User: The target is the calponin-homology (CH) domain of Dictyostelium discoideum fimbrin.

Target sequence: LPVEEILLRWFNYHLAAAGSQRRVKNFSGDIKDSECYTILLKQIAPKDAGVETSALNISNLDQRAVKVLENADKLGCKKFLKPKDIVTGFQKLNLAFVANLFNTHP

Starting nanobody, numbered sequentially rather than by an antibody scheme: EVQLVESGGGLVQPGRSLTLSCAASGFNVEYDETGWYRQAPGKQRELVAAIRAGSTNYADSVKGRFTISRDNAKNSIYLQMNSLRPEDTALYYCARISPGGNPDDNVWGQGTQVTVSS

Co-folded model of the target and the binder:
């Protein structure tokens, strides 16, 4: 099973467990609005990490992406992804970011 | 199983107010788009108001009179209807709105009747 498919299945498992109908089929177009990332980070975070879903209340996509990365930093995840990489759907960097999340919070 | 249960409909005089409630289960109202549709006799079901991820959307005919809101703790959505008119008479449905935009993929409640009449 390709690594991308494993990560998509893992991501979608958590989206479903959170009660969302959203699913991701890629790490490009489907992650641009930061909603799936926001749900994922809340699902995988320890309850005392302070990860929030407040990005969902922000309309500006650049600001949403900034908030996503702030939440990821609370999980101690490596910060190589920039907000524009989320908003533009840069697949290689988003794939690497999701892989890092998976490896540190399976 | 996704379910939506509307309440709060009734008979009201023109110019008065009414609040509709929708209790959702089987999904999280914070994460999915939800809203209210209405269907008057002989007409097609039309969107009244939707709420999603920090934004709201309203039909032109209800802007300024109706307000949609959400209570994440109760997993519920509401429709505050002010300055009601006879043309607001309809069966009002709560819905989980499909991200694909096809109403056939929405999940619907049973509906609650609102009648605005002297």
């Amino acid at each position: 099973l390709p690594v991308e498919e494993i990560l998509l299945r893992w991501f979608n498992y958590h989206l479903a467990a959170a009660g969302s109908q959203r699913r991701v089929k890629n790490f490009s177009g489907d992650i641009k609005d930061s909603e799936c990332y926001t749900i994922l980070l809340k699902q995988i975070a320890p309850k005392d990490a302070g990860v929030e879903t407040s990005a969902l209340n922000i309309s500006n996509l650049d600001q949403r992406a900034v908030k996503v990365l702030e939440n990821a930093d609370k999980l101690g995840c490596k910060k190589f992804l920039k907000p524009k990489d989320i908003v533009t759907g840069f697949q290689k960097l988003n794939l690497a970011f999701v892989a890092n999340l998976f490896n540190t919070h399976p | 199983e996704v379910q939506l249960v509307e309440s709060g409909g009734g008979l009201v005089q023109p110019g008065r107010s009414l609040t509709l409630s929708c209790a959702a289960s089987g999904f999280n109202v914070e994460y999915d788009e939800t809203g209210w549709y209405r269907q008057a006799p002989g007409k097609q079901r039309e969107l009244v108001a939707a709420i999603r991820a920090g934004s709201t959307n309203y039909a032109d005919s209800v802007k300024g009179r109706f307000t949609i809101s959400r209570d994440n703790a109760k997993n519920s959505i509401y429709l505050q209807m002010n300055s009601l008119r006879p043309e607001d008479t309809a069966l009002y449905y709560c819905a989980r709105i499909s991200p694909g935009g096809n109403p056939d993929d929405n999940v619907w409640g049973q509906g609650t009747q609102v009648t605005v009449s002297s």

All structures and binding effects here are computed, not measured, and may be mistaken.

The first round combines E33Y in CDR1 with I97T in CDR3. What happens?

Model: The binder's Glu33 only grazes target Gln21, while its Ile97 hydrogen-bonds to that residue through the backbone. The pair is strongly disfavored by the calculation. No reliable binding pose emerges, and the effects of the two substitutions cannot be separated.

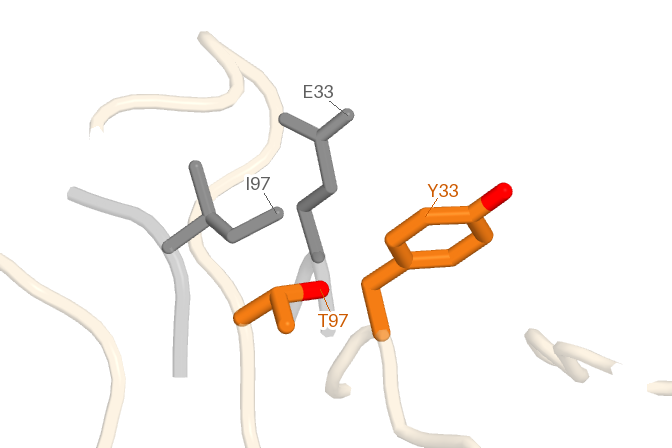
Close-up of E33Y and I97T, with old side chains gray and new ones orange; target residues, blue in close-ups, are too distant to appear here. Dashes in these pictures mark polar contacts in a single prediction; only those that persist from model to model count as bonds in the text.

User: What about A53G alone, in CDR2 of the starting design?

Model: Ala53 lightly brushes target Glu35, Leu56, Asn57 and Arg64. Glycine comes out far behind in the prediction. The complex cannot be modelled with confidence, perhaps because the loop becomes more flexible, though such faint contacts explain little.

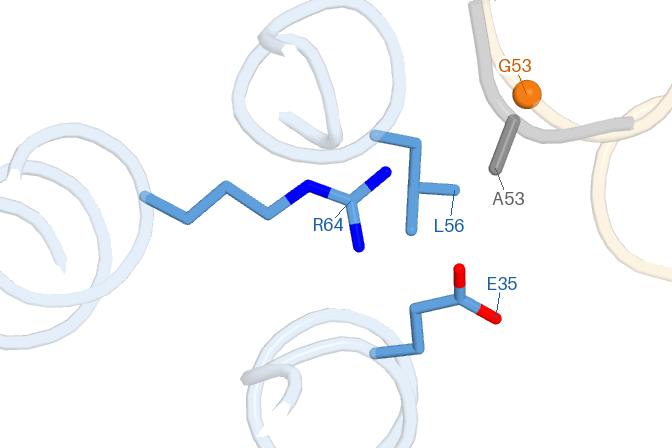
A53G laid onto the earlier pose, with target Glu35, Leu56 and Arg64.

User: How does D32N in CDR1 fare?

Model: Asp32 rests against target Ser20 and Gln21 and hydrogen-bonds to the Gln21 backbone. The modelled interface improves greatly, and this becomes the baseline. Asn32 hydrogen-bonds to the backbones of target Gly19 and Gln21 and to the Gln21 side chain. An amide can donate hydrogen bonds as well as accept them, which probably suits this loop better than a carboxylate that only accepts.

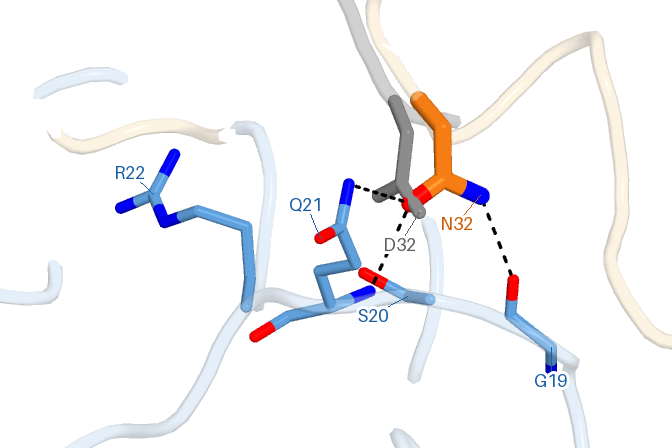
D32N with target Gly19, Ser20, Gln21 and Arg22.

User: With Asn32 in place, what does R96K in CDR3 do?

Model: Arg96 lies against target Gln21. Lysine is predicted to impair binding severely. It keeps that packing and forms a hydrogen bond to Gln21, but the binder's Asn32 loses its own bond to that side chain. The two may compete for one partner, so a new hydrogen bond need not be a net gain.

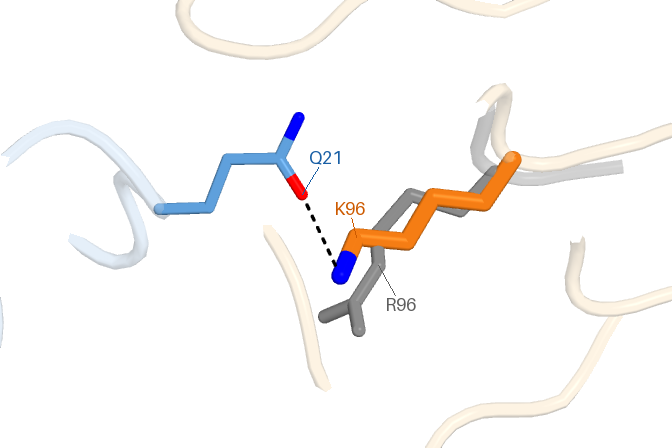
R96K beside target Gln21.

User: And I97M, next door?

Model: In this baseline, Ile97 has only marginal contact with target Gln21. The prediction is essentially unchanged, so isoleucine stays. Met97 hydrogen-bonds to Gln21 through its backbone, an interaction that probably depends little on which of these side chains is present.

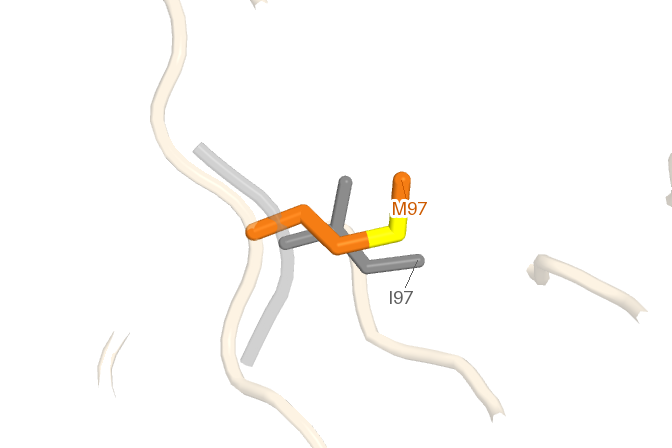
I97M, with no target residue near enough to draw.

User: What happens with Y31M in CDR1?

Model: Tyr31 nestles among target Ala18, Ser20, Ile39, Thr53 and Leu56. With methionine, the modelled interface deteriorates sharply. No dependable pose is found, suggesting that a flexible chain cannot replace a broad, rigid ring on this largely nonpolar patch.

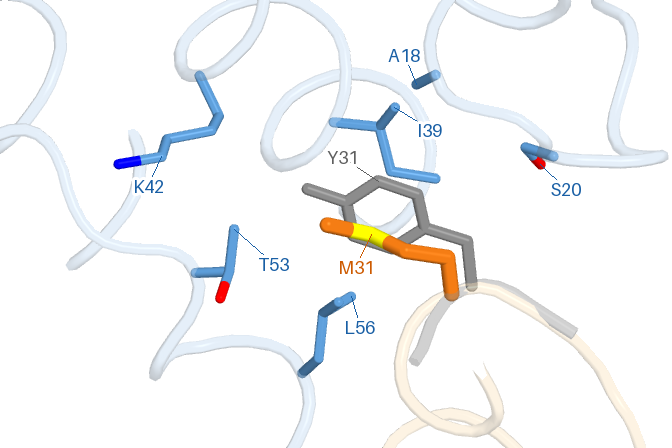
Y31M with target Ala18, Ser20, Ile39, Lys42, Thr53 and Leu56.

User: And Y31F?

Model: This removes only the hydroxyl from the tyrosine on that same patch. It is heavily disfavored by the calculation. Phe31 keeps the same packing partners and adds a hydrogen bond from its backbone to target Ser20, so the contacts do not explain the result. The hydroxyl seems to matter, although no bonding partner is evident.

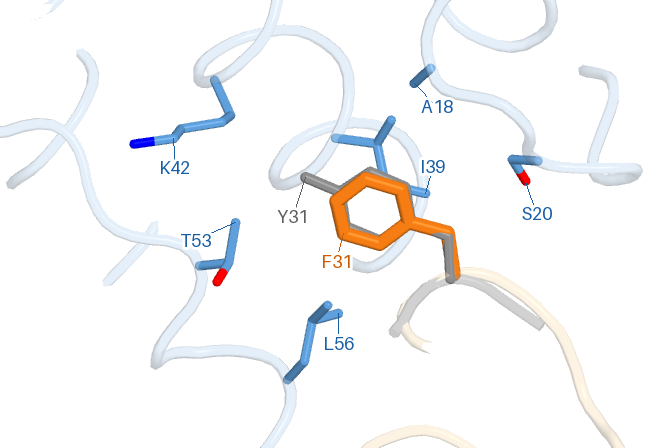
Y31F with target Ala18, Ser20, Ile39, Lys42, Thr53 and Leu56.

User: The next round pairs Y31L with N32T. How does it go?

Model: Tyr31 covers the patch around target Ile39, and Asn32 hydrogen-bonds to target Gly19 and Gln21. The pair falls far behind in the prediction. It has no trustworthy pose. Losing the ring, the amide or both could be responsible.

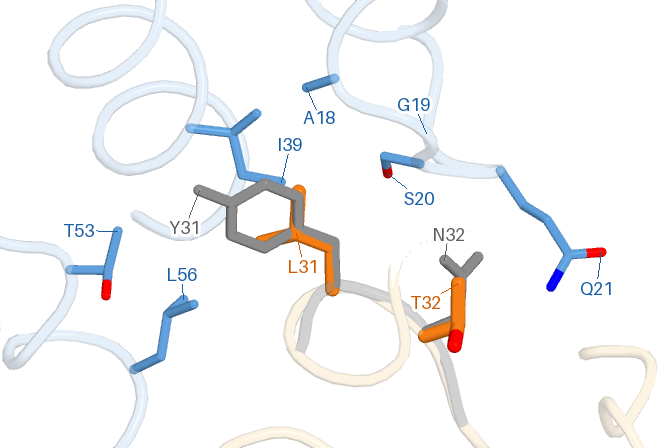
Y31L and N32T laid onto the earlier pose, with target Ala18, Gly19, Ser20, Gln21, Ile39, Thr53 and Leu56.

User: What about E30M in CDR1?

Model: Glu30 hydrogen-bonds to target Thr53 and leans on target Leu56. The substitution is predicted to impair binding. Met30 only skims both residues, although the binder's Ala53 now settles against Leu56. That extra packing apparently does not make up for what the glutamate provides.

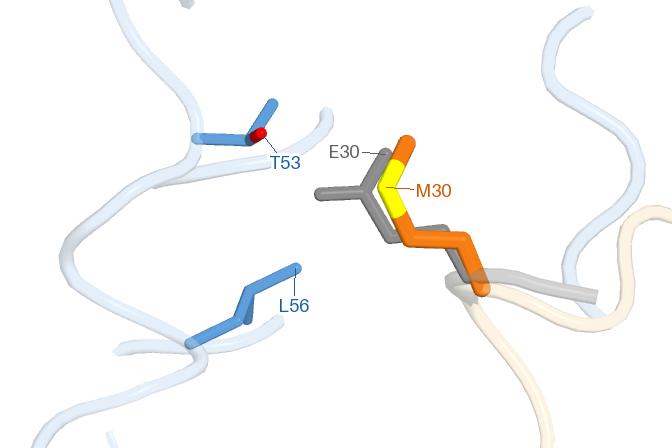
E30M with target Thr53 and Leu56.

User: How do R52E in CDR2 and S98I in CDR3 do together?

Model: Arg52 forms a salt bridge with target Glu35 while sitting near the similarly charged target Arg22. Ser98 hardly reaches target Gln21. The modelled interface deteriorates greatly, and no reliable pose remains. Repulsion between the new glutamate and Glu35 is plausible, but S98I may also contribute.

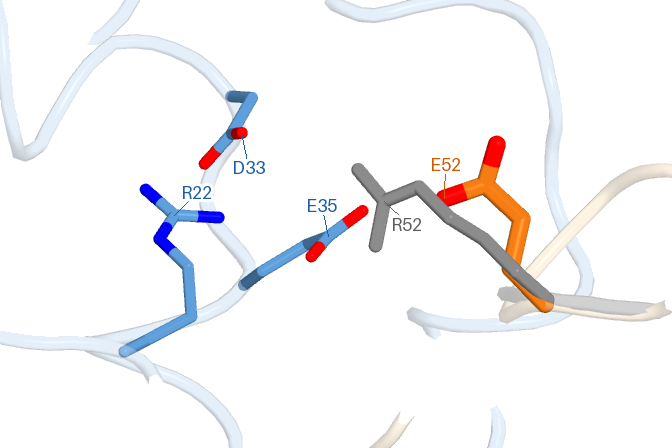
R52E laid onto the earlier pose, with target Arg22, Asp33 and Glu35.

User: What about N28T in CDR1 combined with A53G?

Model: Asn28 sits against target Gly19, and their backbones share a hydrogen bond. In this baseline, the backbone of Ala53 bonds to target Arg64. The pair comes out ahead in the prediction and joins Asn32 in the baseline.

Thr28 keeps the Gly19 contacts and adds a hydrogen bond to the backbone of target Ala18. Gly53 loses the Arg64 bond and only brushes target Leu56 and Asn57. The threonine hydroxyl offers a possible explanation, but N28T is not tested alone, and the earlier A53G round uses a different baseline, so neither substitution can take the credit.

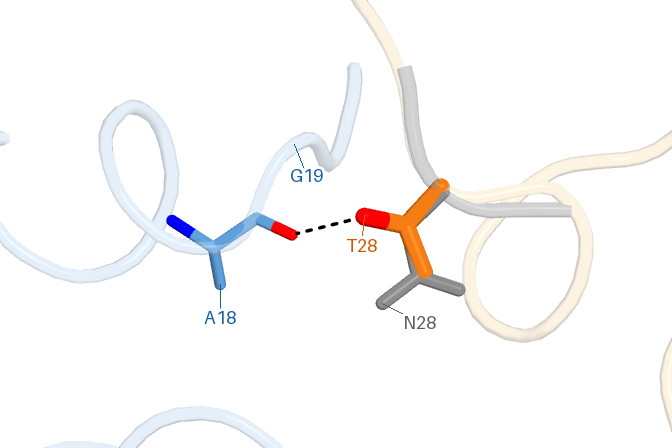
N28T with target Ala18 and Gly19.

User: From there, what does R52K do?

Model: Arg52 still pairs with target Glu35, close to target Arg22. Lysine comes out about level in the prediction, so arginine stays. Lys52 keeps both the salt bridge and the proximity to Arg22, suggesting that positive charge matters more here than the shape of the group carrying it.

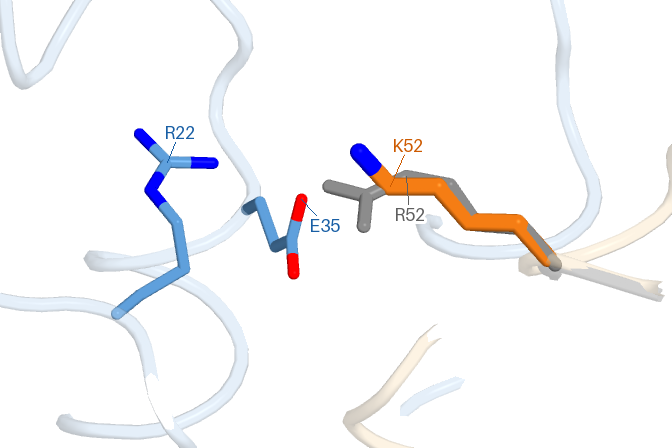
R52K with target Arg22 and Glu35.

User: How does Y31M behave on this baseline?

Model: Tyr31 still contacts target Ala18, Ser20, Ile39, Thr53 and Leu56. Methionine is again strongly disfavored by the calculation, with no credible pose. The changes at binder positions 28 and 53 do not appear to relieve the dependence on tyrosine.

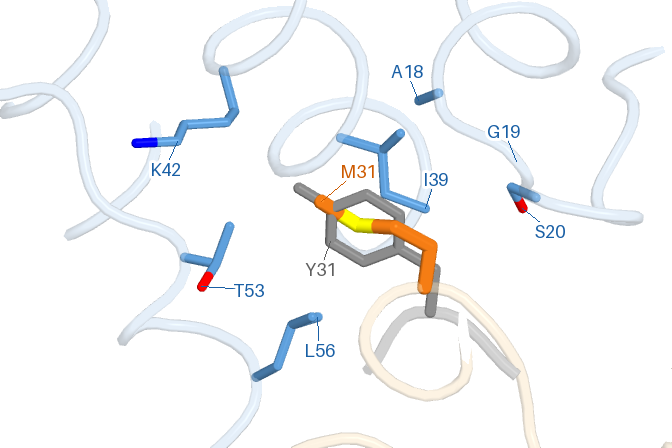
Y31M with target Ala18, Gly19, Ser20, Ile39, Lys42, Thr53 and Leu56.

User: And P103I in CDR3?

Model: Pro103 has no consistent contact with the target. Predicted binding stays about the same, and proline is retained. Ile103 finds no lasting partner either, so the position probably lies outside the interface.

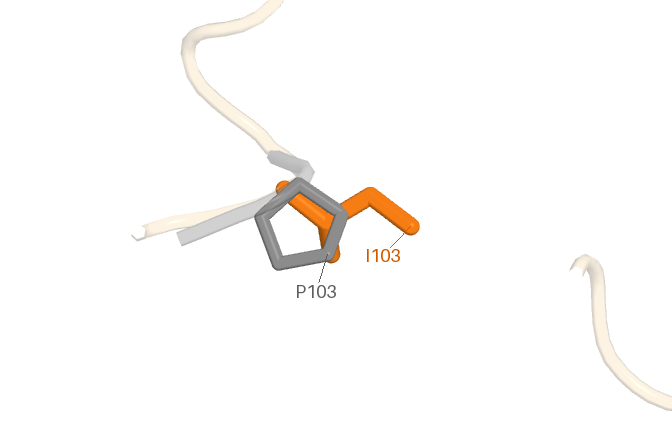
P103I, with no target residue near enough to draw.

User: What does N32Q do?

Model: Asn32 bonds to the target backbone at Gly19 and Gln21, and to the Gln21 side chain. Glutamine is predicted to impair binding greatly. The binder can no longer be placed with confidence. The amide is the same, but an extra methylene probably pushes it out of register with the target loop.

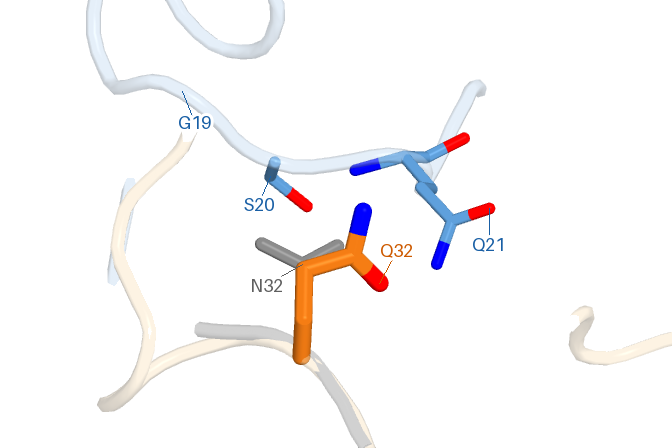
N32Q laid onto the earlier pose, with target Gly19, Ser20 and Gln21.

User: How about T28L?

Model: Thr28 hydrogen-bonds to the backbones of target Ala18 and Gly19 and rests on the latter. With leucine, the modelled interface deteriorates markedly. Leu28 scarcely meets either residue, and a new bond between binder Arg70 and target Asn57 does not compensate. Leucine has no hydroxyl and may be too bulky to let the backbones approach.

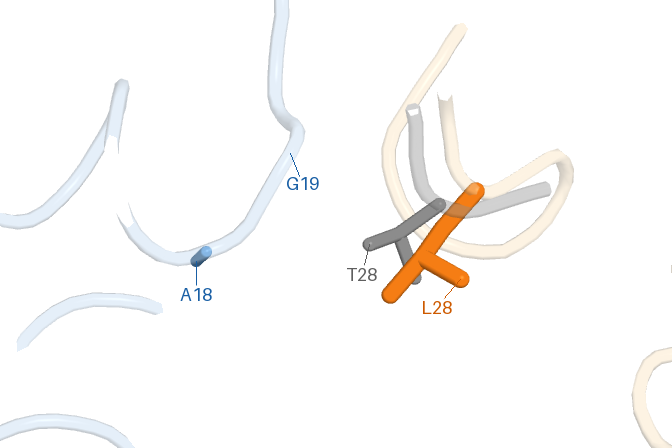
T28L with target Ala18 and Gly19.

User: What does Y31L do by itself?

Model: Tyr31 spans the target patch from Ala18 and Ser20 to Ile39, Thr53 and Leu56. Leucine comes out far behind in the prediction. No convincing pose appears even with Asn32 intact, so hydrophobicity alone seems insufficient at this position.

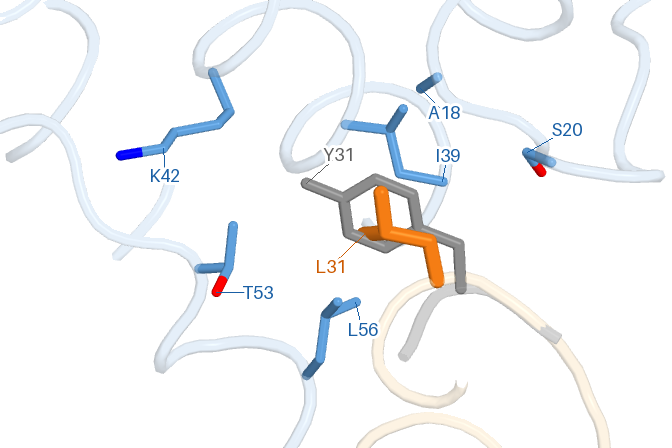
Y31L with target Ala18, Ser20, Ile39, Lys42, Thr53 and Leu56.

User: And T28K?

Model: Thr28 has its hydrogen bonds to target Ala18 and Gly19, along with close packing against Gly19. The calculation strongly disfavors lysine. Lys28 retains the backbone bond to Gly19 but loses the packing and the Ala18 bond. Its polar group probably lies too far along the side chain to stand in for the hydroxyl.

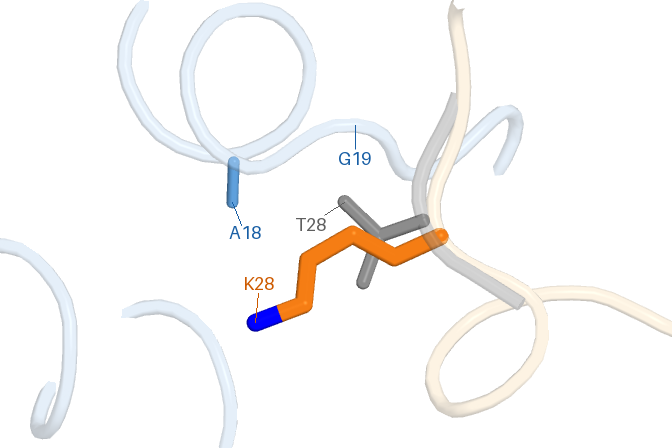
T28K with target Ala18 and Gly19.

User: What happens with R96E?

Model: In this baseline, Arg96 both lies against target Gln21 and hydrogen-bonds to it. Glutamate is predicted to impair binding severely, and no reliable pose results. A shorter, negative side chain that cannot donate hydrogen bonds may be unable to support the arrangement around Gln21.

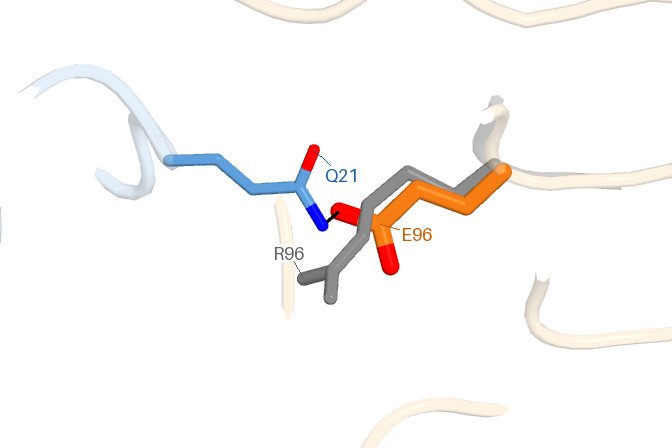
R96E beside target Gln21.

User: Which design is best overall?

Model: It is the one carrying N28T, D32N and A53G, which comes out far ahead of the start in the prediction and has a confidently modelled interface.

Final sequence: EVQLVESGGGLVQPGRSLTLSCAASGFTVEYNETGWYRQAPGKQRELVAAIRGGSTNYADSVKGRFTISRDNAKNSIYLQMNSLRPEDTALYYCARISPGGNPDDNVWGQGTQVTVSS

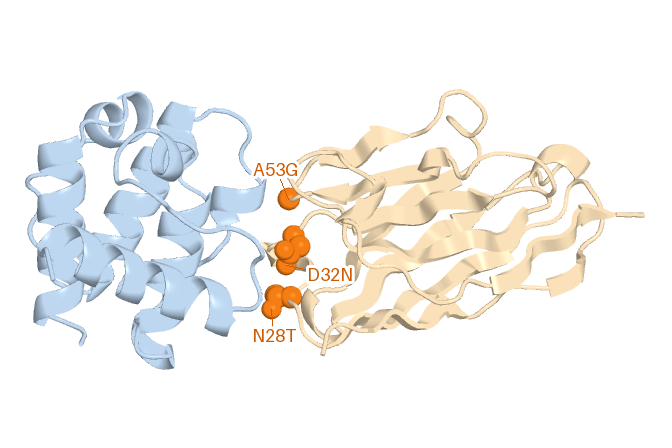
The whole final complex, with the target pale blue, the binder pale orange and side chains that differ from the start as orange spheres.

User: What does this target want from a binder?

Model: The predictions favor a CDR1 that fits closely along target Ala18 to Gln21, using short polar side chains to bond to the target backbone. Asparagine at binder position 32 is the clearest gain, far ahead of aspartate or glutamine. At position 28, threonine is strongly preferred to leucine or lysine. Between them, Tyr31 covers the patch around target Ile39 and Leu56, where even phenylalanine is a poor replacement, and Glu30 supplies a hydrogen bond to target Thr53.

Outside CDR1, the calculation favors a positive charge at binder position 52, either arginine or lysine, facing target Glu35. It also favors arginine specifically at position 96, which surrounds target Gln21 together with the binder's Asn32, Pro99 and Ile97 backbone. Methionine at 97 and isoleucine at 103 make little difference.

The predictions argue against longer side chains at 28 and 32, purely nonpolar replacements at 30 and 31, and negative charge at 32 or 96. Even conservative substitutions call for care where the binder meets the target loop.